# Mutating a nanobody against a Csy4 family protein

The surface this nanobody covers is a stretch of β-strands and neighboring loops, with a mix of nonpolar, polar and charged side chains. It belongs to a Csy4 family CRISPR-associated protein from Chromatiaceae. Nothing here is measured in the lab: the structures and the effects on binding are all computational predictions.

Target sequence: MFSDYFEIQSIGLPEDTHFILSKLFTRIHGVLKSESLNIGLGFPELSRHSPGSIVRCFGVSRELEQLQRNNGITHLEGRGMIAIKPIATVPPDAIAIAYRRDRSAEKDLAGFRQRQMRRRVRRAEHAQNQPETSLRIEAKSRLQDNEKAERPPYLLLEREGRRLPIHINTASLQINTNICQFSSYGLARKVEDKYSAVPMF

Starting nanobody: QGQLVESGGGLVQPGGSLRLSCADAGDYFFLRIMAWYRQAPGKERELVARIMLDGSTKYADFVKGRFTISRDNAKSTLYLQMNSLKPEDTAMYYCARRFASSPTYDYWGQGTRVTVSA

The predicted pose of the binder on its target:
Amino acid sequence: MFSDYFEIQSIGLPEDTHFILSKLFTRIHGVLKSESLNIGLGFPELSRHSPGSIVRCFGVSRELEQLQRNNGITHLEGRGMIAIKPIATVPPDAIAIAYRRDRSAEKDLAGFRQRQMRRRVRRAEHAQNQPETSLRIEAKSRLQDNEKAERPPYLLLEREGRRLPIHINTASLQINTNICQFSSYGLARKVEDKYSAVPMF
Amino acid sequence: QGQLVESGGGLVQPGGSLRLSCADAGDYFFLRIMAWYRQAPGKERELVARIMLDGSTKYADFVKGRFTISRDNAKSTLYLQMNSLKPEDTAMYYCARRFASSPTYDYWGQGTRVTVSA
């Protein structure tokens, strides 16, 4: 488990937090992928409705500095959208947690209908006349039922004019703190049935 | 937002024991700092005990080893074991939770009454 980190705090009204963190997440992903950085992300304010207002980046110091100095990320700071904190050492009382991508909603019928409905809703929202349809009302009802049951929070990855929801879930029992490999999303990787973990404090 | 529901209060004689429970219906219980507060009639709400993510605890001076705070993350439940109860422990007992990153408790239960009388 990495022992160095920095955190990024969303700045602004609570209703802007998800938008700001999604823009940040998109830029972090781009940097991790293009520069082949191995950085794990943490979400200390995770709730069922939101990944919170704070993203923590865990890694070796040189790679953390490289991410922290990235022009796309510092541009968000220059616009007053985020605050980038200095690199610090993880406290000794931190616990271990895995933040993993949850793909289960994409594998069931409700998840398939959700993707189809989002496509149809976006098309309707761009039309000058936007009448509500019975399909939209029916799909919205089923989405609300799924969200009530167990839907994890998400961030939007924006690319080529499209928005991909990346759902974030946790694991605290199937972890191995000796695994330091993370995806290009900064989320946990599974190695020999165990997830890579980051500190939580 | 989650709902915190306290139980286990009641009437007990001095020197007796009670075990309070607080069920958290919200998600991500294990990511919360949890606390017990109490409020006697005409007094301000005061901290009794709090428990961190790693299980470390802090107690108010008046507890003097008589109470034990604990948590069961698998059951999303907070406990307060109260032993050697005194009449001055008579109060409404409240469960509270906060994010580790936040200085303030954001959710409170409705409370459970504890009455200690001869």

Each trial makes one mutation in the baseline, meaning the best design so far, and is compared with it.

## Trial 1: Phe99Arg

Phe99Arg in CDR3 ranks lower, so Phe stays. The ring rests against target Glu45, and although arginine could in principle pair with that acid, the variant has no reliable pose. A flat, uncharged side chain may simply fit this spot better.

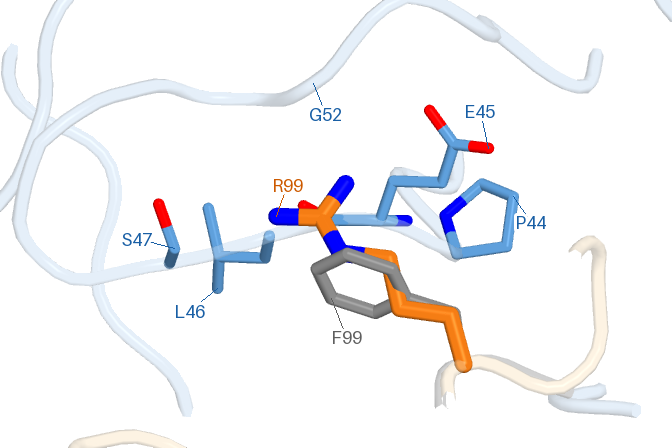
Phe99Arg laid onto the baseline pose near target Glu45 and Leu46, with the old side chain gray, the new one orange and target residues blue. In every panel, a dashed line is a polar contact in that particular model; the text goes by what most predictions agree on, which may be fewer bonds.

## Trial 2: Ser101Lys

Predicted binding is reduced by Ser101Lys, also in CDR3, and the mutation is dropped. Serine hydrogen-bonds to target Glu45, whereas the lysine variant cannot be placed with confidence. The short hydroxyl probably suits the spacing better than a long chain, even one of complementary charge.

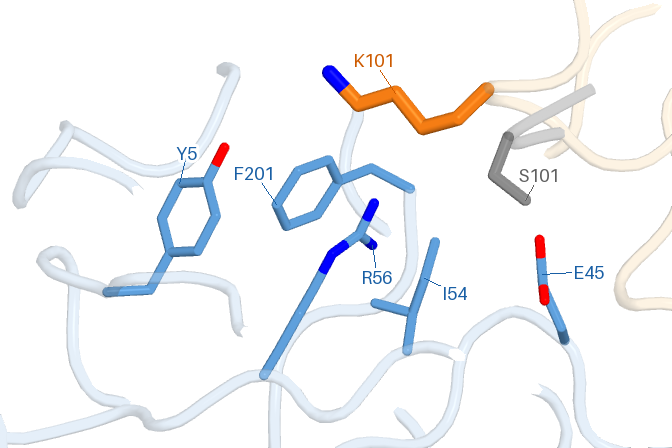
Ser101Lys with target Glu45, Ile54 and Arg56.

## Trial 3: Phe30Ile

Phe30Ile in CDR1 is predicted to boost binding and joins the baseline. Phenylalanine packs against target Ile97, while isoleucine only grazes Ile95, Ile97 and Ser172. Nearby, binder Tyr28 gains packing against target Arg48 and Pro153, and binder Asp27 loses its packing against Arg48. The benefit may therefore be indirect, with a smaller hydrophobic residue letting the loop settle differently.

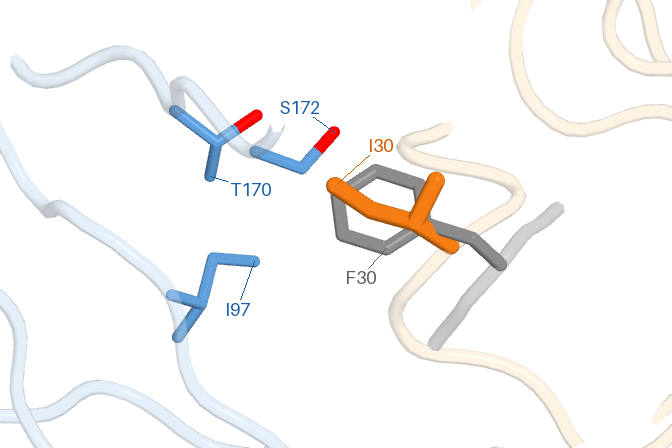
Phe30Ile with target Ile97, Thr170 and Ser172.

## Trial 4: Ala100Val

Computed binding goes down sharply with Ala100Val in CDR3, so alanine remains. Its methyl lightly touches target Met200 and Phe201, and the valine variant has no dependable pose. Light contact need not mean spare room, and a branched side chain may crowd this site.

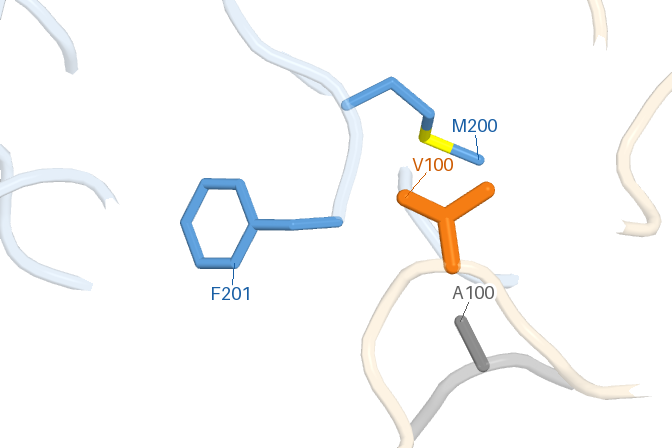
Ala100Val beside target Met200 and Phe201.

## Trial 5: Arg32Leu

Arg32Leu in CDR1 ranks far lower and is discarded. Arginine donates a hydrogen bond to the backbone of target Leu46, which a leucine side chain cannot do. That is a plausible cause, though the variant's placement is too uncertain to confirm it.

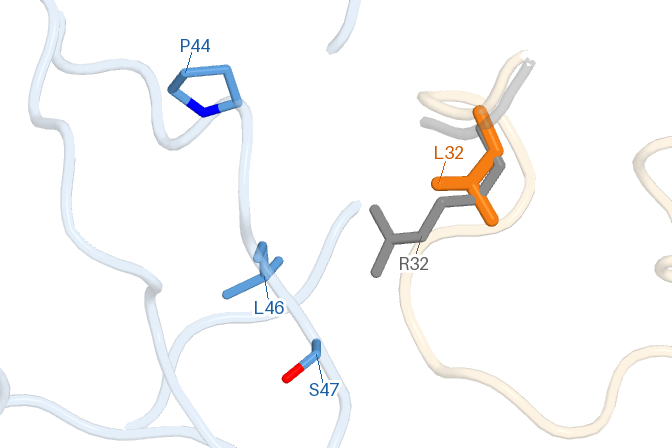
Arg32Leu laid onto the baseline pose, with target Pro44, Leu46 and Ser47.

## Trial 6: Leu31Val

The Leu31Val variant is expected to be a much weaker binder, so this CDR1 leucine stays. It nestles against target Leu46, Ile97 and Met200. No trustworthy pose emerges for valine, which is also hydrophobic but may be too short to span that cluster.

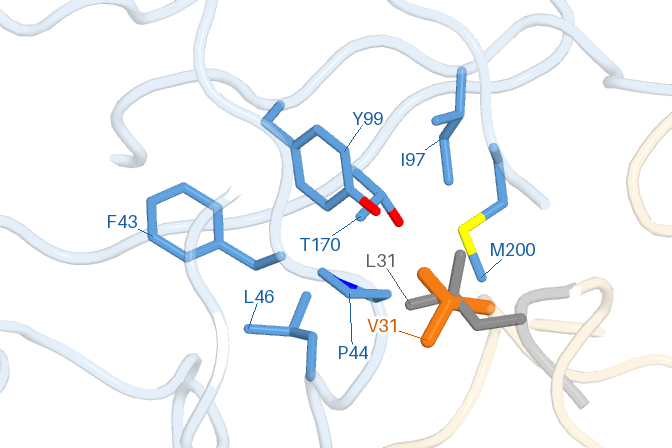
Leu31Val among target Leu46, Ile97 and Met200.

## Trial 7: Asp54Asn

Asp54Asn in CDR2 improves predicted binding and is carried forward with Phe30Ile. The aspartate puts a negative charge close to target Asp93, whereas asparagine just brushes Asp93 and Ile95. The gain likely comes from removing repulsion while keeping nearly the same shape.

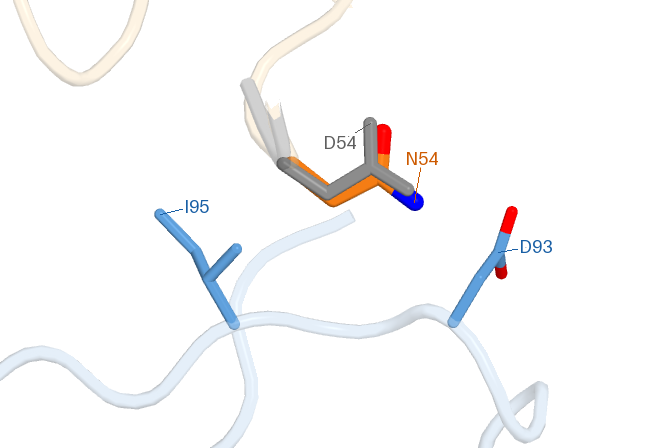
Asp54Asn beside target Asp93 and Ile95.

## Trial 8: Asp27Ser

Asp27Ser in CDR1 is predicted to diminish binding greatly and is not kept. Aspartate makes only marginal contact with target Arg48, and the serine variant has no clear pose. The contacts do not explain so large a loss.

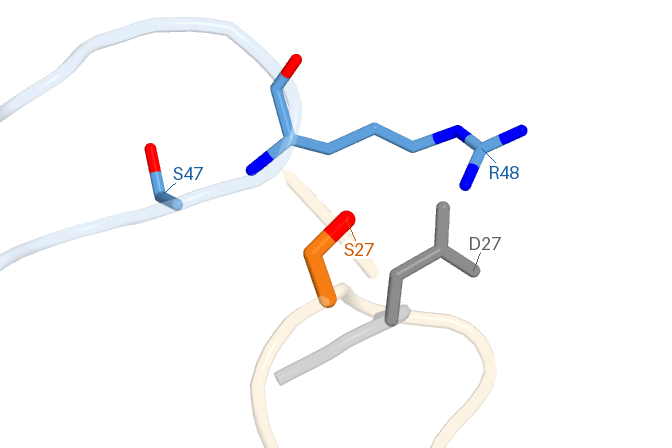
Asp27Ser laid onto the baseline pose, with target Ser47 and Arg48.

## Trial 9: Tyr28Glu

With Tyr28Glu in CDR1, computed binding drops steeply, and the baseline stands. Tyrosine lies against target Leu46, Ser47, Arg48, Pro153 and Thr170 and hydrogen-bonds to Asn169. The variant cannot be positioned reliably, but a flexible, charged glutamate is presumably a poor substitute for that broad ring.

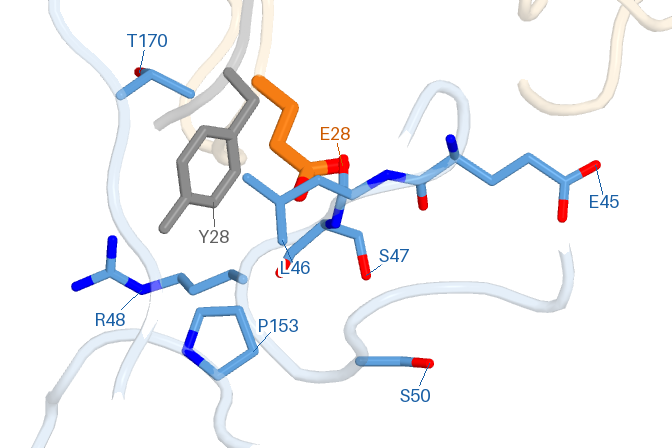
Tyr28Glu laid onto the baseline pose, with target Leu46, Arg48, Pro153 and Thr170.

## Trial 10: Asp27Gln

Asp27Gln ranks far lower, so aspartate stays. Its glancing contact with target Arg48 again explains little, and the variant's pose is uncertain. Since both serine and glutamine remove the charge, attraction to Arg48 or a role in shaping CDR1 is possible.

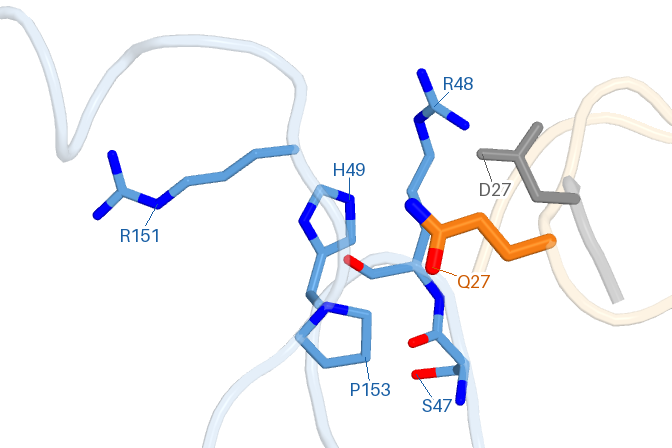
Asp27Gln laid onto the baseline pose, with target Arg48, His49 and Arg151.

## Trial 11: Ser102Arg

Computed binding goes up substantially with Ser102Arg in CDR3, which joins Ile30 and Asn54 in the baseline. Serine has no consistent target contact, while arginine reaches target Glu45 to form a salt bridge. Binder Ser101 also gains packing against Glu45, although a backbone hydrogen bond from binder Gln1 to target His49 is lost. Unlike at positions 99 and 101, the positive charge here replaces no contacting side chain, which may explain the contrast.

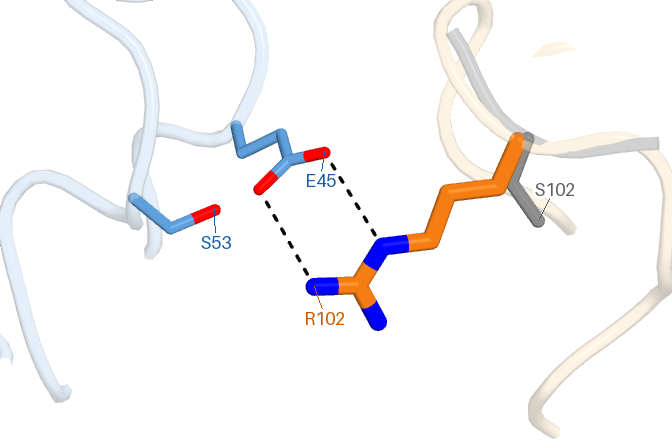
Ser102Arg with target Glu45 and Ser53.

## Trial 12: Tyr28Ser

Predicted binding is greatly reduced by Tyr28Ser, so tyrosine remains. Serine only skims target Leu46, Ser47 and Arg48, giving up the ring's packing and the Asn169 hydrogen bond. Binder Phe99 gains contact with target Leu46, but binder Arg32 loses its bond to that residue's backbone. The ring thus seems to help position its neighbors too.

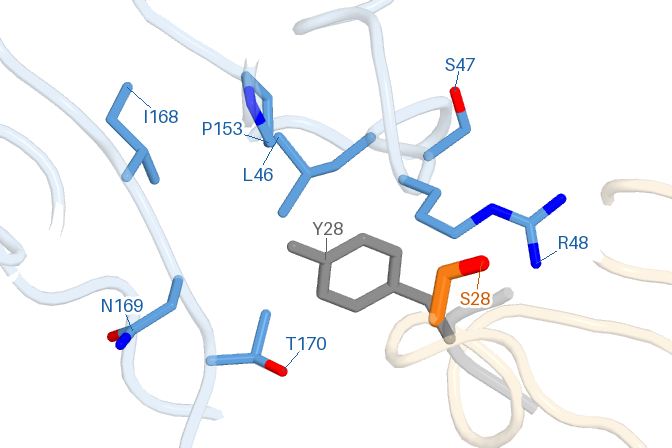
Tyr28Ser with target Leu46, Ser47, Arg48 and Asn169.

## Trial 13: Asn54Trp

Asn54Trp is expected to give a far weaker binder and is set aside. Asparagine sits lightly against target Asp93 and Ile95, and no credible pose is found with tryptophan. Both are neutral, so avoiding repulsion is apparently not enough, and the indole may be too bulky.

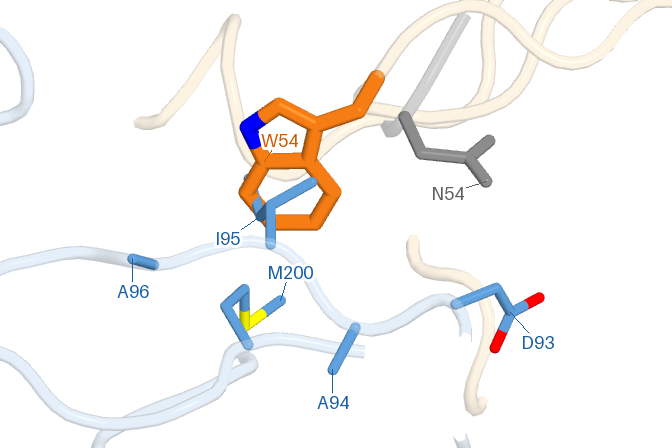
Asn54Trp laid onto the baseline pose, with target Asp93, Ile95 and Met200.

## Trial 14: Tyr28Arg

Tyr28Arg ranks much lower, leaving the baseline as it is. Arginine keeps the packing against target Leu46 and Ser47 and the hydrogen bond to Asn169, but not the packing against Arg48, Pro153 and Thr170. Binder Arg32 again loses its bond to the target backbone. Length and hydrogen bonding appear unable to replace the ring's shape.

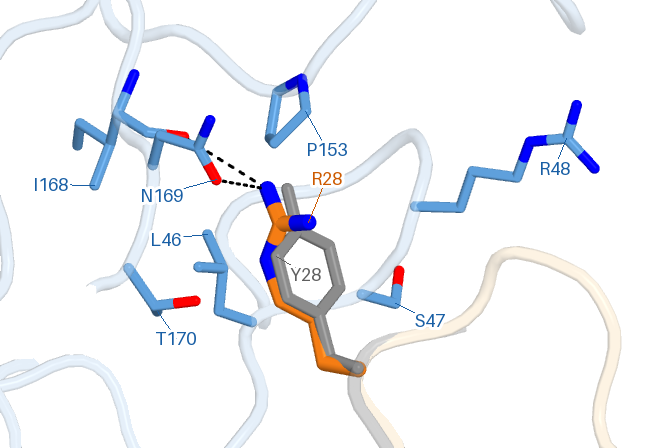
Tyr28Arg with target Leu46, Arg48, Pro153 and Asn169.

## Trial 15: Ile30Tyr

Ile30Tyr is predicted to diminish binding, so isoleucine stays. In the current baseline it packs against target Ile97. Tyrosine keeps that contact, adds Ser172 and hydrogen-bonds to Thr170, and binder Gln1 regains its bond to target His49. However, binder Tyr28 loses its contacts with target Pro153 and Asn169, and binder Leu31 loses its packing against target Leu46. These costs seem to outweigh the gains.

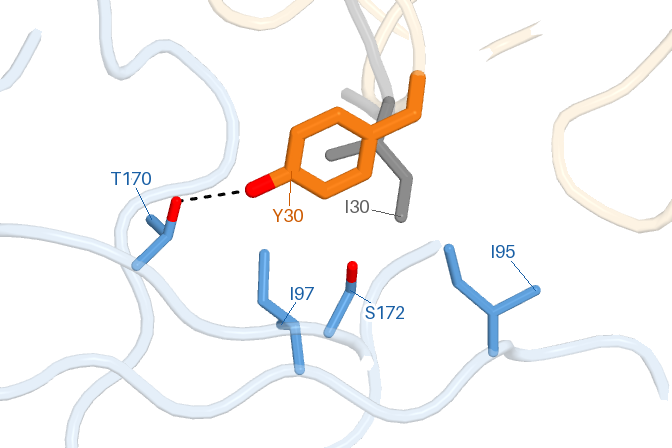
Ile30Tyr with target Ile97, Thr170 and Ser172.

## Trial 16: Ala100Phe

Ala100Phe sends computed binding far down and is dropped. Alanine's faint contacts with target Met200 and Phe201 give way to an unresolved pose. Together with valine, this suggests little room here despite the hydrophobic surroundings.

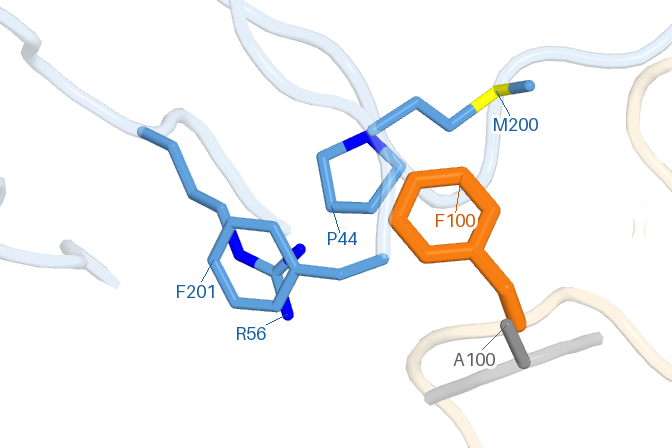
Ala100Phe with target Pro44, Arg56, Met200 and Phe201.

## Trial 17: Ile30Asn

Ile30Asn greatly reduces predicted binding and is not adopted. Packing against target Ile97 is replaced by slight contact with Ile95 and Ser172. Binder Asp27 gains a hydrogen bond to the backbone of target Arg48, but binder Tyr28 and Leu31 lose the same contacts as with Ile30Tyr. Asparagine is close to isoleucine in size, so nonpolar character probably matters as well.

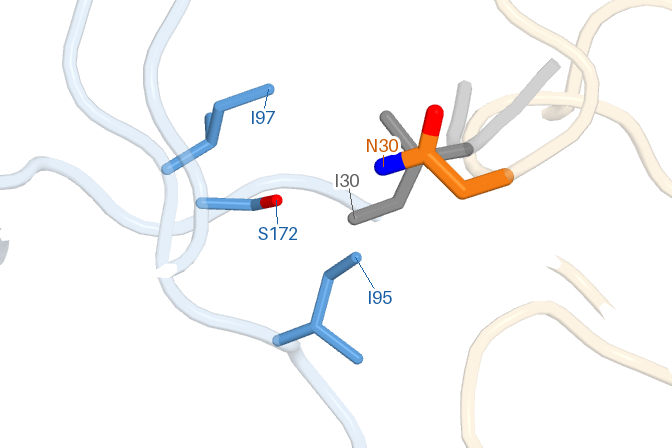
Ile30Asn with target Ile95, Ile97 and Ser172.

## What this target wants from a binder

The best design combines Phe30Ile, Asp54Asn and Ser102Arg. It ranks far higher than the start, and its interface is predicted with confidence.

Final nanobody: QGQLVESGGGLVQPGGSLRLSCADAGDYFILRIMAWYRQAPGKERELVARIMLNGSTKYADFVKGRFTISRDNAKSTLYLQMNSLKPEDTAMYYCARRFASRPTYDYWGQGTRVTVSA

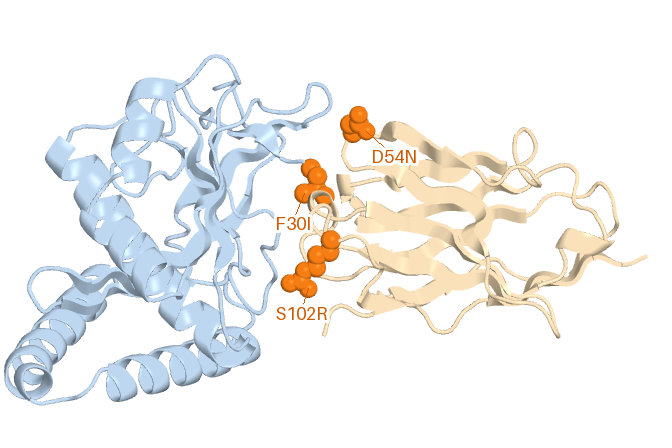
The final complex, with the target pale blue, the binder pale orange and the side chains changed by Phe30Ile, Asp54Asn and Ser102Arg as orange spheres.

In CDR1, the predictions favor an aromatic Tyr28 against the target's Leu46 to Arg48 loop, with Arg32 bonding to that loop's backbone. Aliphatic Ile30 and Leu31 cover target Ile97, and Leu31 also reaches Leu46 and Met200. Avoid an aromatic or polar residue at binder position 30 or a shorter one at 31, and keep Asp27 even though its role is unclear.

In CDR2, Leu53 lies against target Ile95, Met200 and Phe201, although no trial varies it. Binder position 54 fares best with a compact, neutral side chain near target Asp93, rather than an acid or a large ring.

In CDR3, the predictions favor surrounding target Glu45 with the ring of Phe99, the hydroxyl of Ser101 and the charge of Arg102, while Ala100 stays small. Put the positive charge at 102, and avoid trading the existing contacts at 99 or 101 for it.